# Notebook: redesigning a minibinder against a Bacillota phosphoesterase

The target is a phosphoesterase from Bacillota, possibly one domain of it.

Target: MKVLVISDSHGAVFESHINEIKTHGDYDILIHCGDKYNDAQKFADKLNINTVYQVPGNCDYNVIEKGIIFKEIMGRNVLITHGHIHNVKYNLDALKKFAEENNADVVLFGHTHDQLTEYMDKTLFFNPGSTIFPRKGNGSYGILEFTDNDIKCSVMTLEN

Starting binder: SKEEIIAQLRRFGRQFPEEMDEAVEEFEAELRDEEFSDEEARALFERAIRALRREAEARRARQ

The structures and binding effects described here were all computed, not measured.

## 1. F36R

F36R was predicted to leave binding to the target about unchanged, and the incumbent stayed as it was. Position 36 lies in the binder's loop between helices 2 and 3. The edit swapped a greasy aromatic ring for a long, positively charged chain. Neither version could be placed reliably on the target, so no contact explains the result.

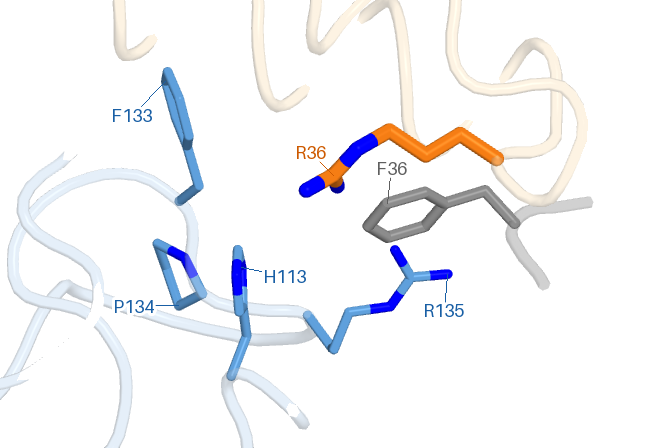
Close-up of F36R, with the old side chain in gray, the new one in orange and the target's His113, Phe133, Pro134 and Arg135 in blue. These views use one predicted model apiece and draw its polar contacts as dashes; the description keeps to bonds found in a majority of the models.

## 2. R54Q/E55M

With R54Q/E55M made, the binder was predicted to bind the target worse, so the incumbent was kept. These neighbors sit on helix 3. Together the edits removed one positive and one negative charge, leaving a neutral polar side chain and a greasy one. The model gave no trustworthy placement before or after, and the pair was tested together, so neither edit can be singled out.

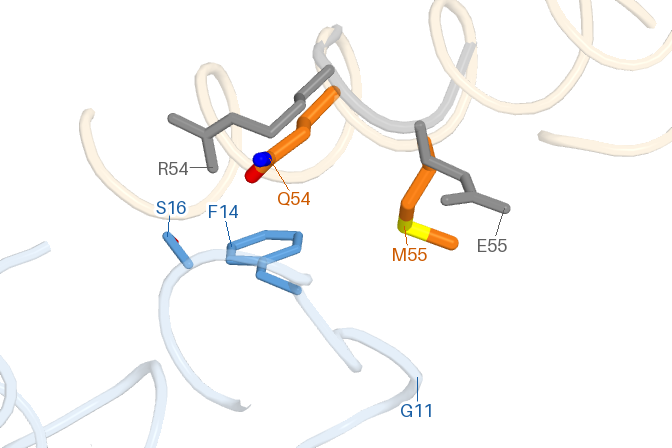
Close-up of R54Q/E55M, with the old binder laid onto the new pose and the target's Gly11, Phe14 and Ser16 drawn.

## 3. E35D/R62Q

In the E35D/R62Q variant, the predicted interaction with the target was preserved at about the same strength; the incumbent was not replaced. Glu35 is in the loop and Arg62 near the end of helix 3. Aspartate kept the negative charge on a shorter chain, while glutamine gave up arginine's positive charge. Contacts could not be read with any certainty for either version.

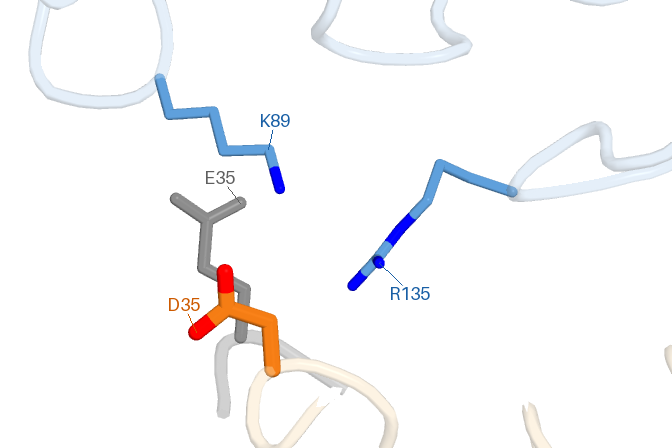
Close-up of E35D, with the target's Lys89 and Arg135 drawn.

## 4. M20I/R47K

M20I/R47K in the binder, when compared with the incumbent, produced looser predicted binding and was not carried forward. Met20, on helix 2, became a branched greasy residue; Arg47, on helix 3, became lysine, which keeps the positive charge but has fewer groups for hydrogen bonding. Without a dependable pose, the loss cannot be assigned to either edit.

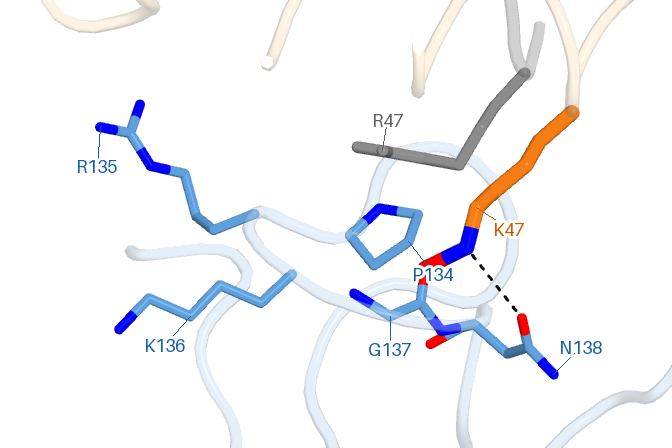
Close-up of R47K, with the target's Pro134, Arg135, Lys136, Gly137 and Asn138 drawn.

## 5. R62N

R62N was predicted to leave binding to the target about unchanged, and the incumbent remained in place. The edit replaced a long, positively charged side chain near the end of helix 3 with a short, neutral polar one. As the binder's position on the target was still uncertain, the result does not show whether Arg62 had a partner to lose.

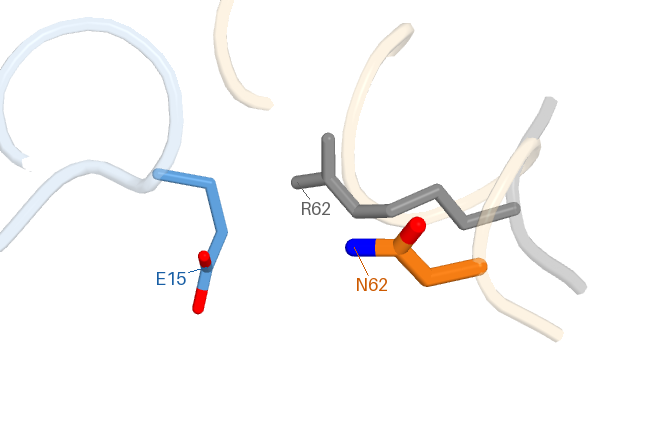
Close-up of R62N, with the target's Glu15 drawn.

## 6. L52E

With L52E made, the binder was predicted to bind the target worse, and the edit was dropped. Leu52 is on helix 3, where the edit put a negative charge in place of a greasy side chain. No reliable target contact was seen for either residue. One possible reason is that Leu52 helps hold the binder's own helices together, a role glutamate would fill poorly.

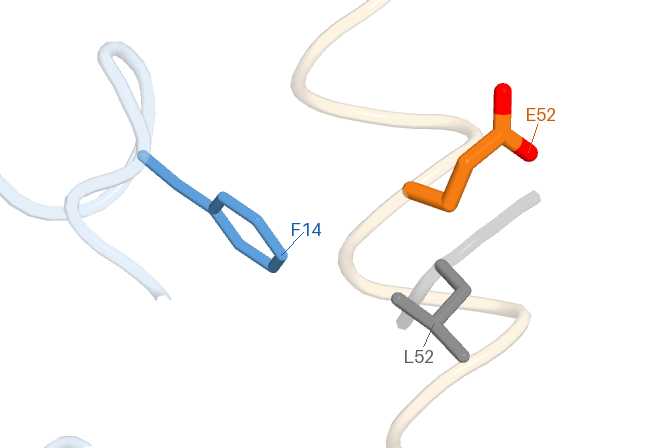
Close-up of L52E, with the target's Phe14 drawn.

## 7. E30D

In the E30D variant, the predicted interaction with the target was weakened, so Glu30 stayed. This helix 2 edit kept the negative charge but shortened the side chain. Reduced reach may have mattered, but neither version had a settled pose in which to check it.

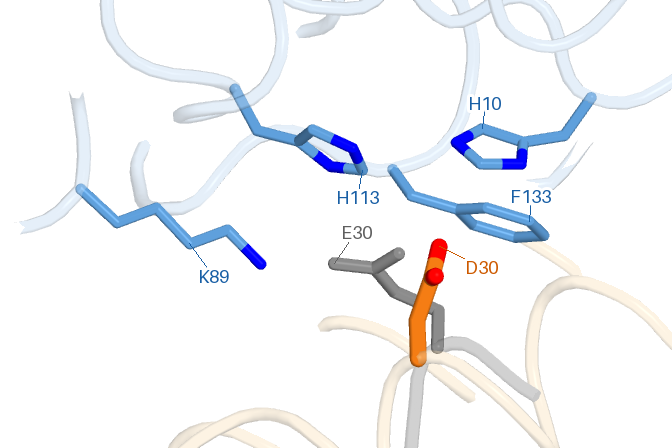
Close-up of E30D, with the target's His10, Lys89, His113 and Phe133 drawn.

## 8. E55V

E55V in the binder, when compared with the incumbent, produced looser predicted binding; the incumbent was unchanged. On helix 3, a charged side chain able to hydrogen-bond gave way to a small greasy one. That lost polarity may have counted against the variant, though the model offered no firm contacts to confirm it.

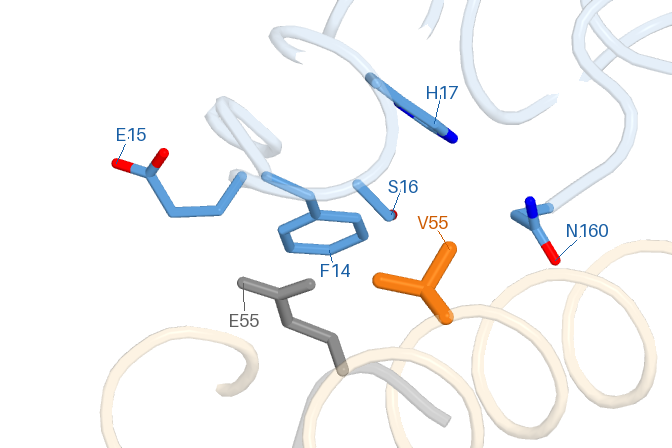
Close-up of E55V, with the target's Phe14, Glu15, Ser16, His17 and Asn160 drawn.

## 9. F27I

F27I was predicted to leave binding to the target about unchanged, and it was not carried forward. Position 27 is on helix 2. Isoleucine kept the greasy character of phenylalanine but not its flat aromatic ring. With both versions lacking a clear pose, the result says little about what the ring does at the interface.

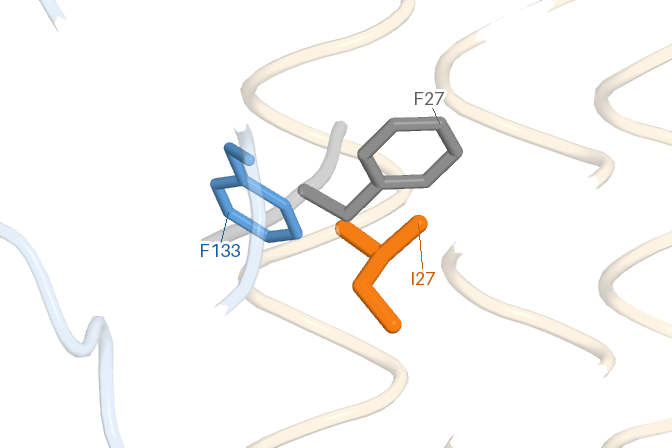
Close-up of F27I, with the target's Phe133 drawn.

## 10. A48V

With A48V made, the binder was predicted to bind the target far better, and the variant became the new incumbent. Position 48 is on helix 3. Alanine had no dependable placement, whereas Val48 came with a confident one, resting against the target's Ile132 and Phe133. The likely gain is extra greasy surface where the target is greasy too.

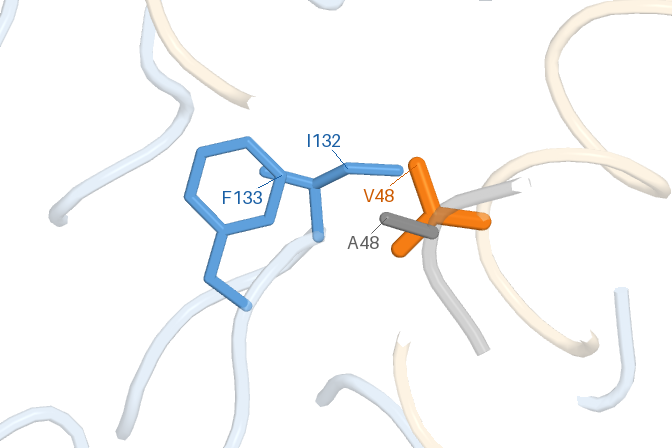
Close-up of A48V, with the target's Ile132 and Phe133 drawn.

## 11. E55Q

In the E55Q variant, the predicted interaction with the target was weakened severely, so the Val48 incumbent stood. Glu55 lay against the target's Phe14, and its side chain hydrogen-bonded to the backbone of the target's Glu15. Gln55 was modelled with both contacts intact, so they do not explain the drop. The plain chemical difference is the lost negative charge, which may matter in a way the contacts do not show.

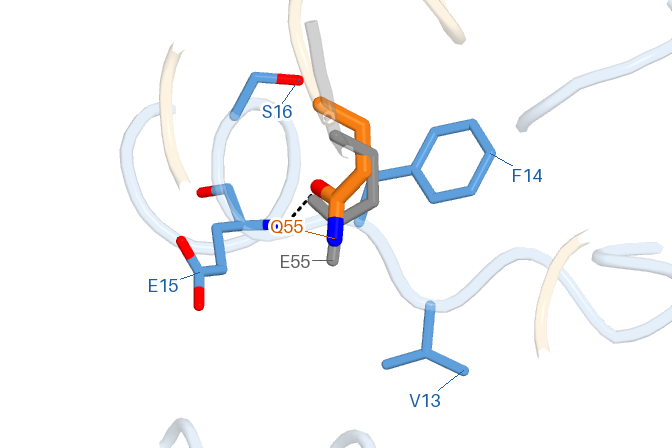
Close-up of E55Q, with the target's Val13, Phe14, Glu15 and Ser16 drawn.

## 12. A23V

A23V in the binder, when compared with the incumbent, produced tighter predicted binding and was carried forward alongside Val48. On helix 2, Ala23 had touched only the target's Ala12; Val23 covered Gly11, Ala12 and Phe14. Elsewhere, the binder's Leu44 gained contact with the target's Pro134, and the binder's Glu22 no longer sat close to the like-charged Asp39 of the target. The larger greasy side chain probably helped by filling more of the surface.

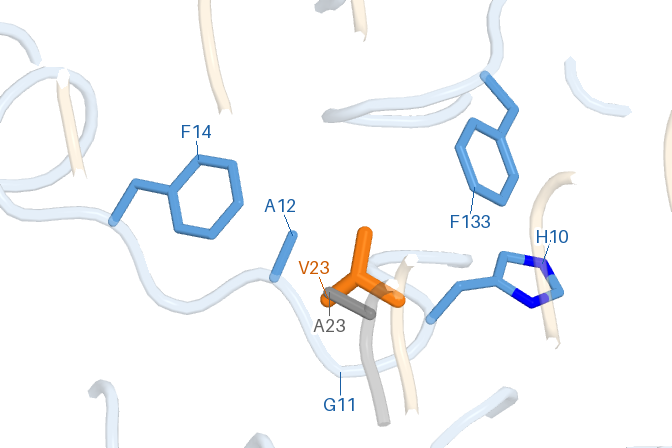
Close-up of A23V, with the target's His10, Gly11, Ala12, Phe14 and Phe133 drawn.

## 13. E35D

E35D, now tested alone, was predicted to leave binding to the target about unchanged, and the incumbent kept Glu35. In the loop, the backbone of Glu35 hydrogen-bonded to the target's Arg135; Asp35 made only slight contact with that residue. The small effect may reflect that the lost bond came from the binder's backbone and that the negative charge remained.

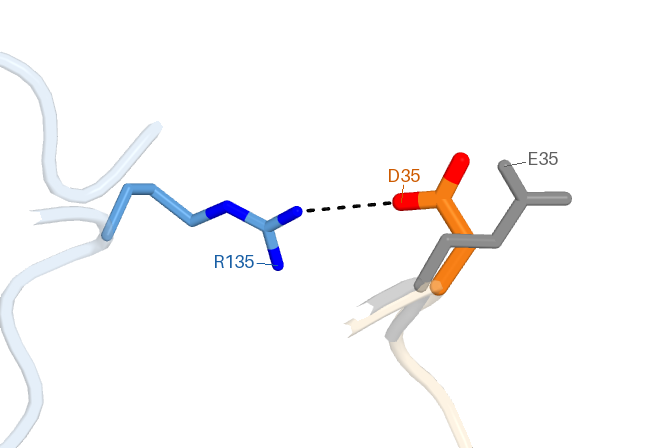
Close-up of E35D, with the target's Arg135 drawn.

## 14. E55M

With E55M made, the binder was predicted to bind the target far worse, and the edit was rejected. Met55 still lay against the target's Phe14 but lost the side-chain hydrogen bond to the backbone of Glu15, which a greasy side chain cannot replace. Other contacts moved too: the binder's Glu26 left Phe133, its Glu30 lost a hydrogen bond to His113, its Val48 shifted from Phe133 to Ile132, and its Glu22 again came near Asp39.

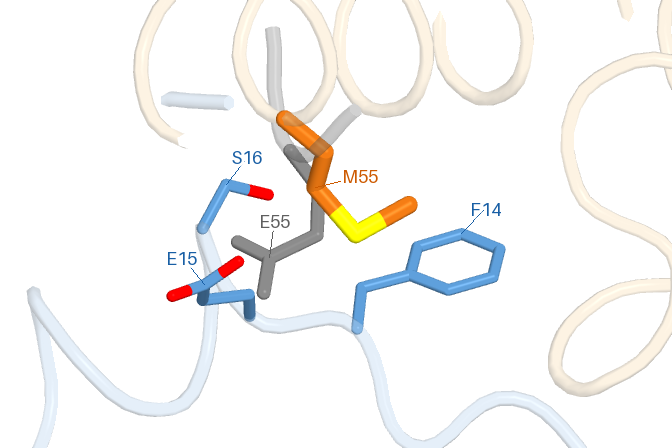
Close-up of E55M, with the old binder laid onto the new pose and the target's Phe14, Glu15 and Ser16 drawn.

## 15. E30D

In the E30D variant, retested on the Val23/Val48 incumbent, the predicted interaction with the target was preserved at about the same strength; Glu30 was retained. Glu30 hydrogen-bonded to the target's His113 and rested on Phe133. Asp30 kept the Phe133 contact and exchanged the hydrogen bond for a salt bridge with Arg135. One polar contact may have made up for the other.

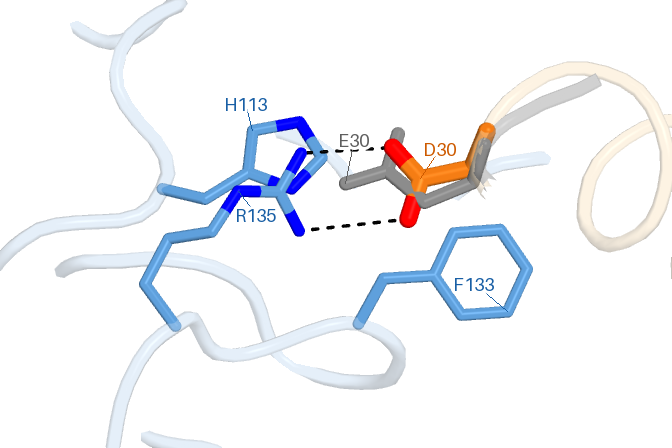
Close-up of E30D, with the target's His113, Phe133 and Arg135 drawn.

## 16. V48W

V48W in the binder, when compared with the incumbent, produced far looser predicted binding, so Val48 stayed. Val48 touched the target's Phe133; Trp48 touched both Ile132 and Phe133. Yet the binder's Glu30 lost its hydrogen bond to His113, and its Arg47 lost contact with Asn138. Tryptophan's bulk may have pushed the neighboring contacts out of place.

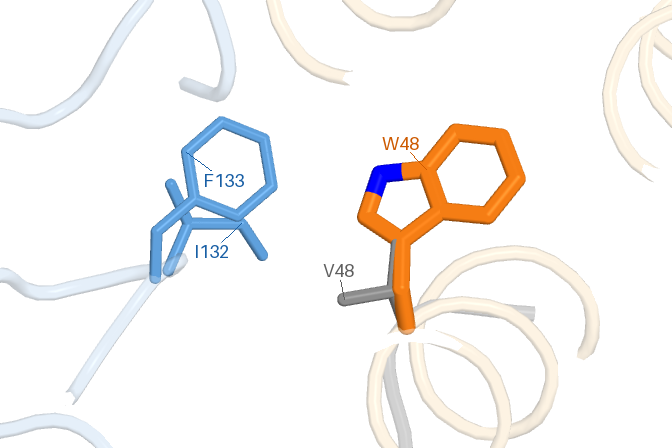
Close-up of V48W, with the target's Ile132 and Phe133 drawn.

## 17. E55P

E55P was predicted to weaken binding to the target greatly, and the incumbent held. Pro55 kept no lasting target contact, losing both Phe14 and the bond to the backbone of Glu15. The binder's Glu30 also let go of His113 and its Phe36 of Arg135, while its Val48 left Phe133 for Phe14 and Ile132, and its Glu22 drew near Asp39. Proline fits poorly within a helix, which probably added to the disruption.

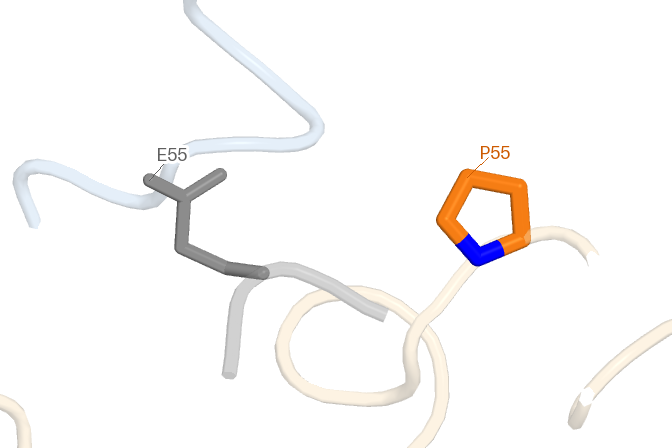
Close-up of E55P, with the old binder laid onto the new pose and no target residue close enough to be drawn.

## 18. M20F/E26D

With M20F/E26D made, the binder was predicted to bind the target better, and the variant became the incumbent. Both positions are on helix 2. Met20 had no lasting contact, while Phe20 lay against the target's Phe14, a plausible pairing of aromatic residues. Asp26 kept Glu26's hydrogen bond to His10 and salt bridge with Lys36 but lost contact with Phe133. Val23 also left Phe14, Leu44 left Phe133 and Ala58 left Glu15. The edits were not separated, so the credit remains shared.

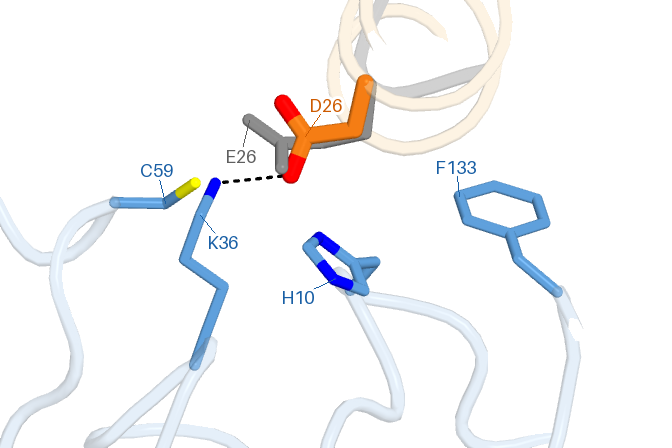
Close-up of E26D, with the target's His10, Lys36, Cys59 and Phe133 drawn.

## The best design

The last variant was the overall best, predicted to bind far better than the start. It carries M20F, A23V, E26D and A48V.

Final binder: SKEEIIAQLRRFGRQFPEEFDEVVEDFEAELRDEEFSDEEARALFERVIRALRREAEARRARQ

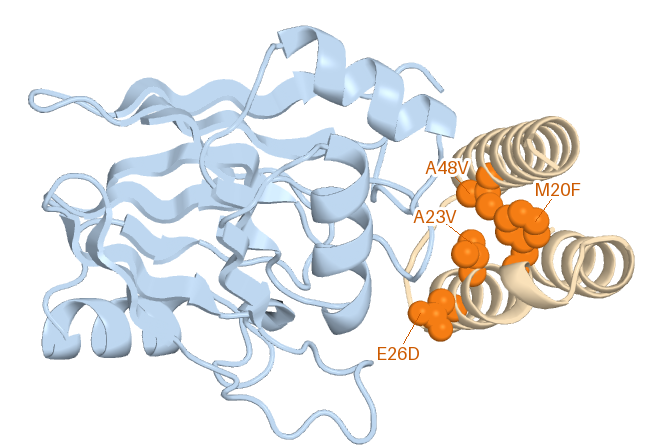
The whole final complex, with the target in pale blue, the binder in pale orange and the side chains that differ from the start as orange spheres.

## What this target wants from a binder

The predictions favor a fitted greasy patch ringed by well-placed charges. Position 48 wants a mid-sized greasy side chain against the target's Phe133: valine did far better than alanine, and tryptophan far worse. Position 23 favored valine over alanine, covering Gly11 and Ala12. Phenylalanine at 20 suits Phe14, but it was tested only alongside E26D. Phe27 and Leu44 add modelled contacts with Phe133 and Pro134; F27I made little difference, though only before there was a reliable pose.

Position 55 has the clearest polar preference. Glutamate was favored over glutamine, methionine, valine and proline, although the contacts do not explain the glutamine result. An acid at 26 pairs with Lys36 and His10, and one at 30 can reach His113 or, as aspartate, Arg135. E30D looked worse at first but about equal once the pose was dependable, so glutamate is the cautious choice. Position 35 tolerated aspartate.

Arg47 and Arg54 reach the target's Gly137 and Asn138, and Asn160, respectively; their replacements were tested only in pairs. Arg62 forms a modelled salt bridge with Glu15, yet its replacements changed little on the starting design.

The predictions advise against oversized side chains at 48, loss of the acid at 55, a charge at 52, and arrangements that bring the binder's Glu22 closer to the target's Asp39 than to Lys36, its salt-bridge partner.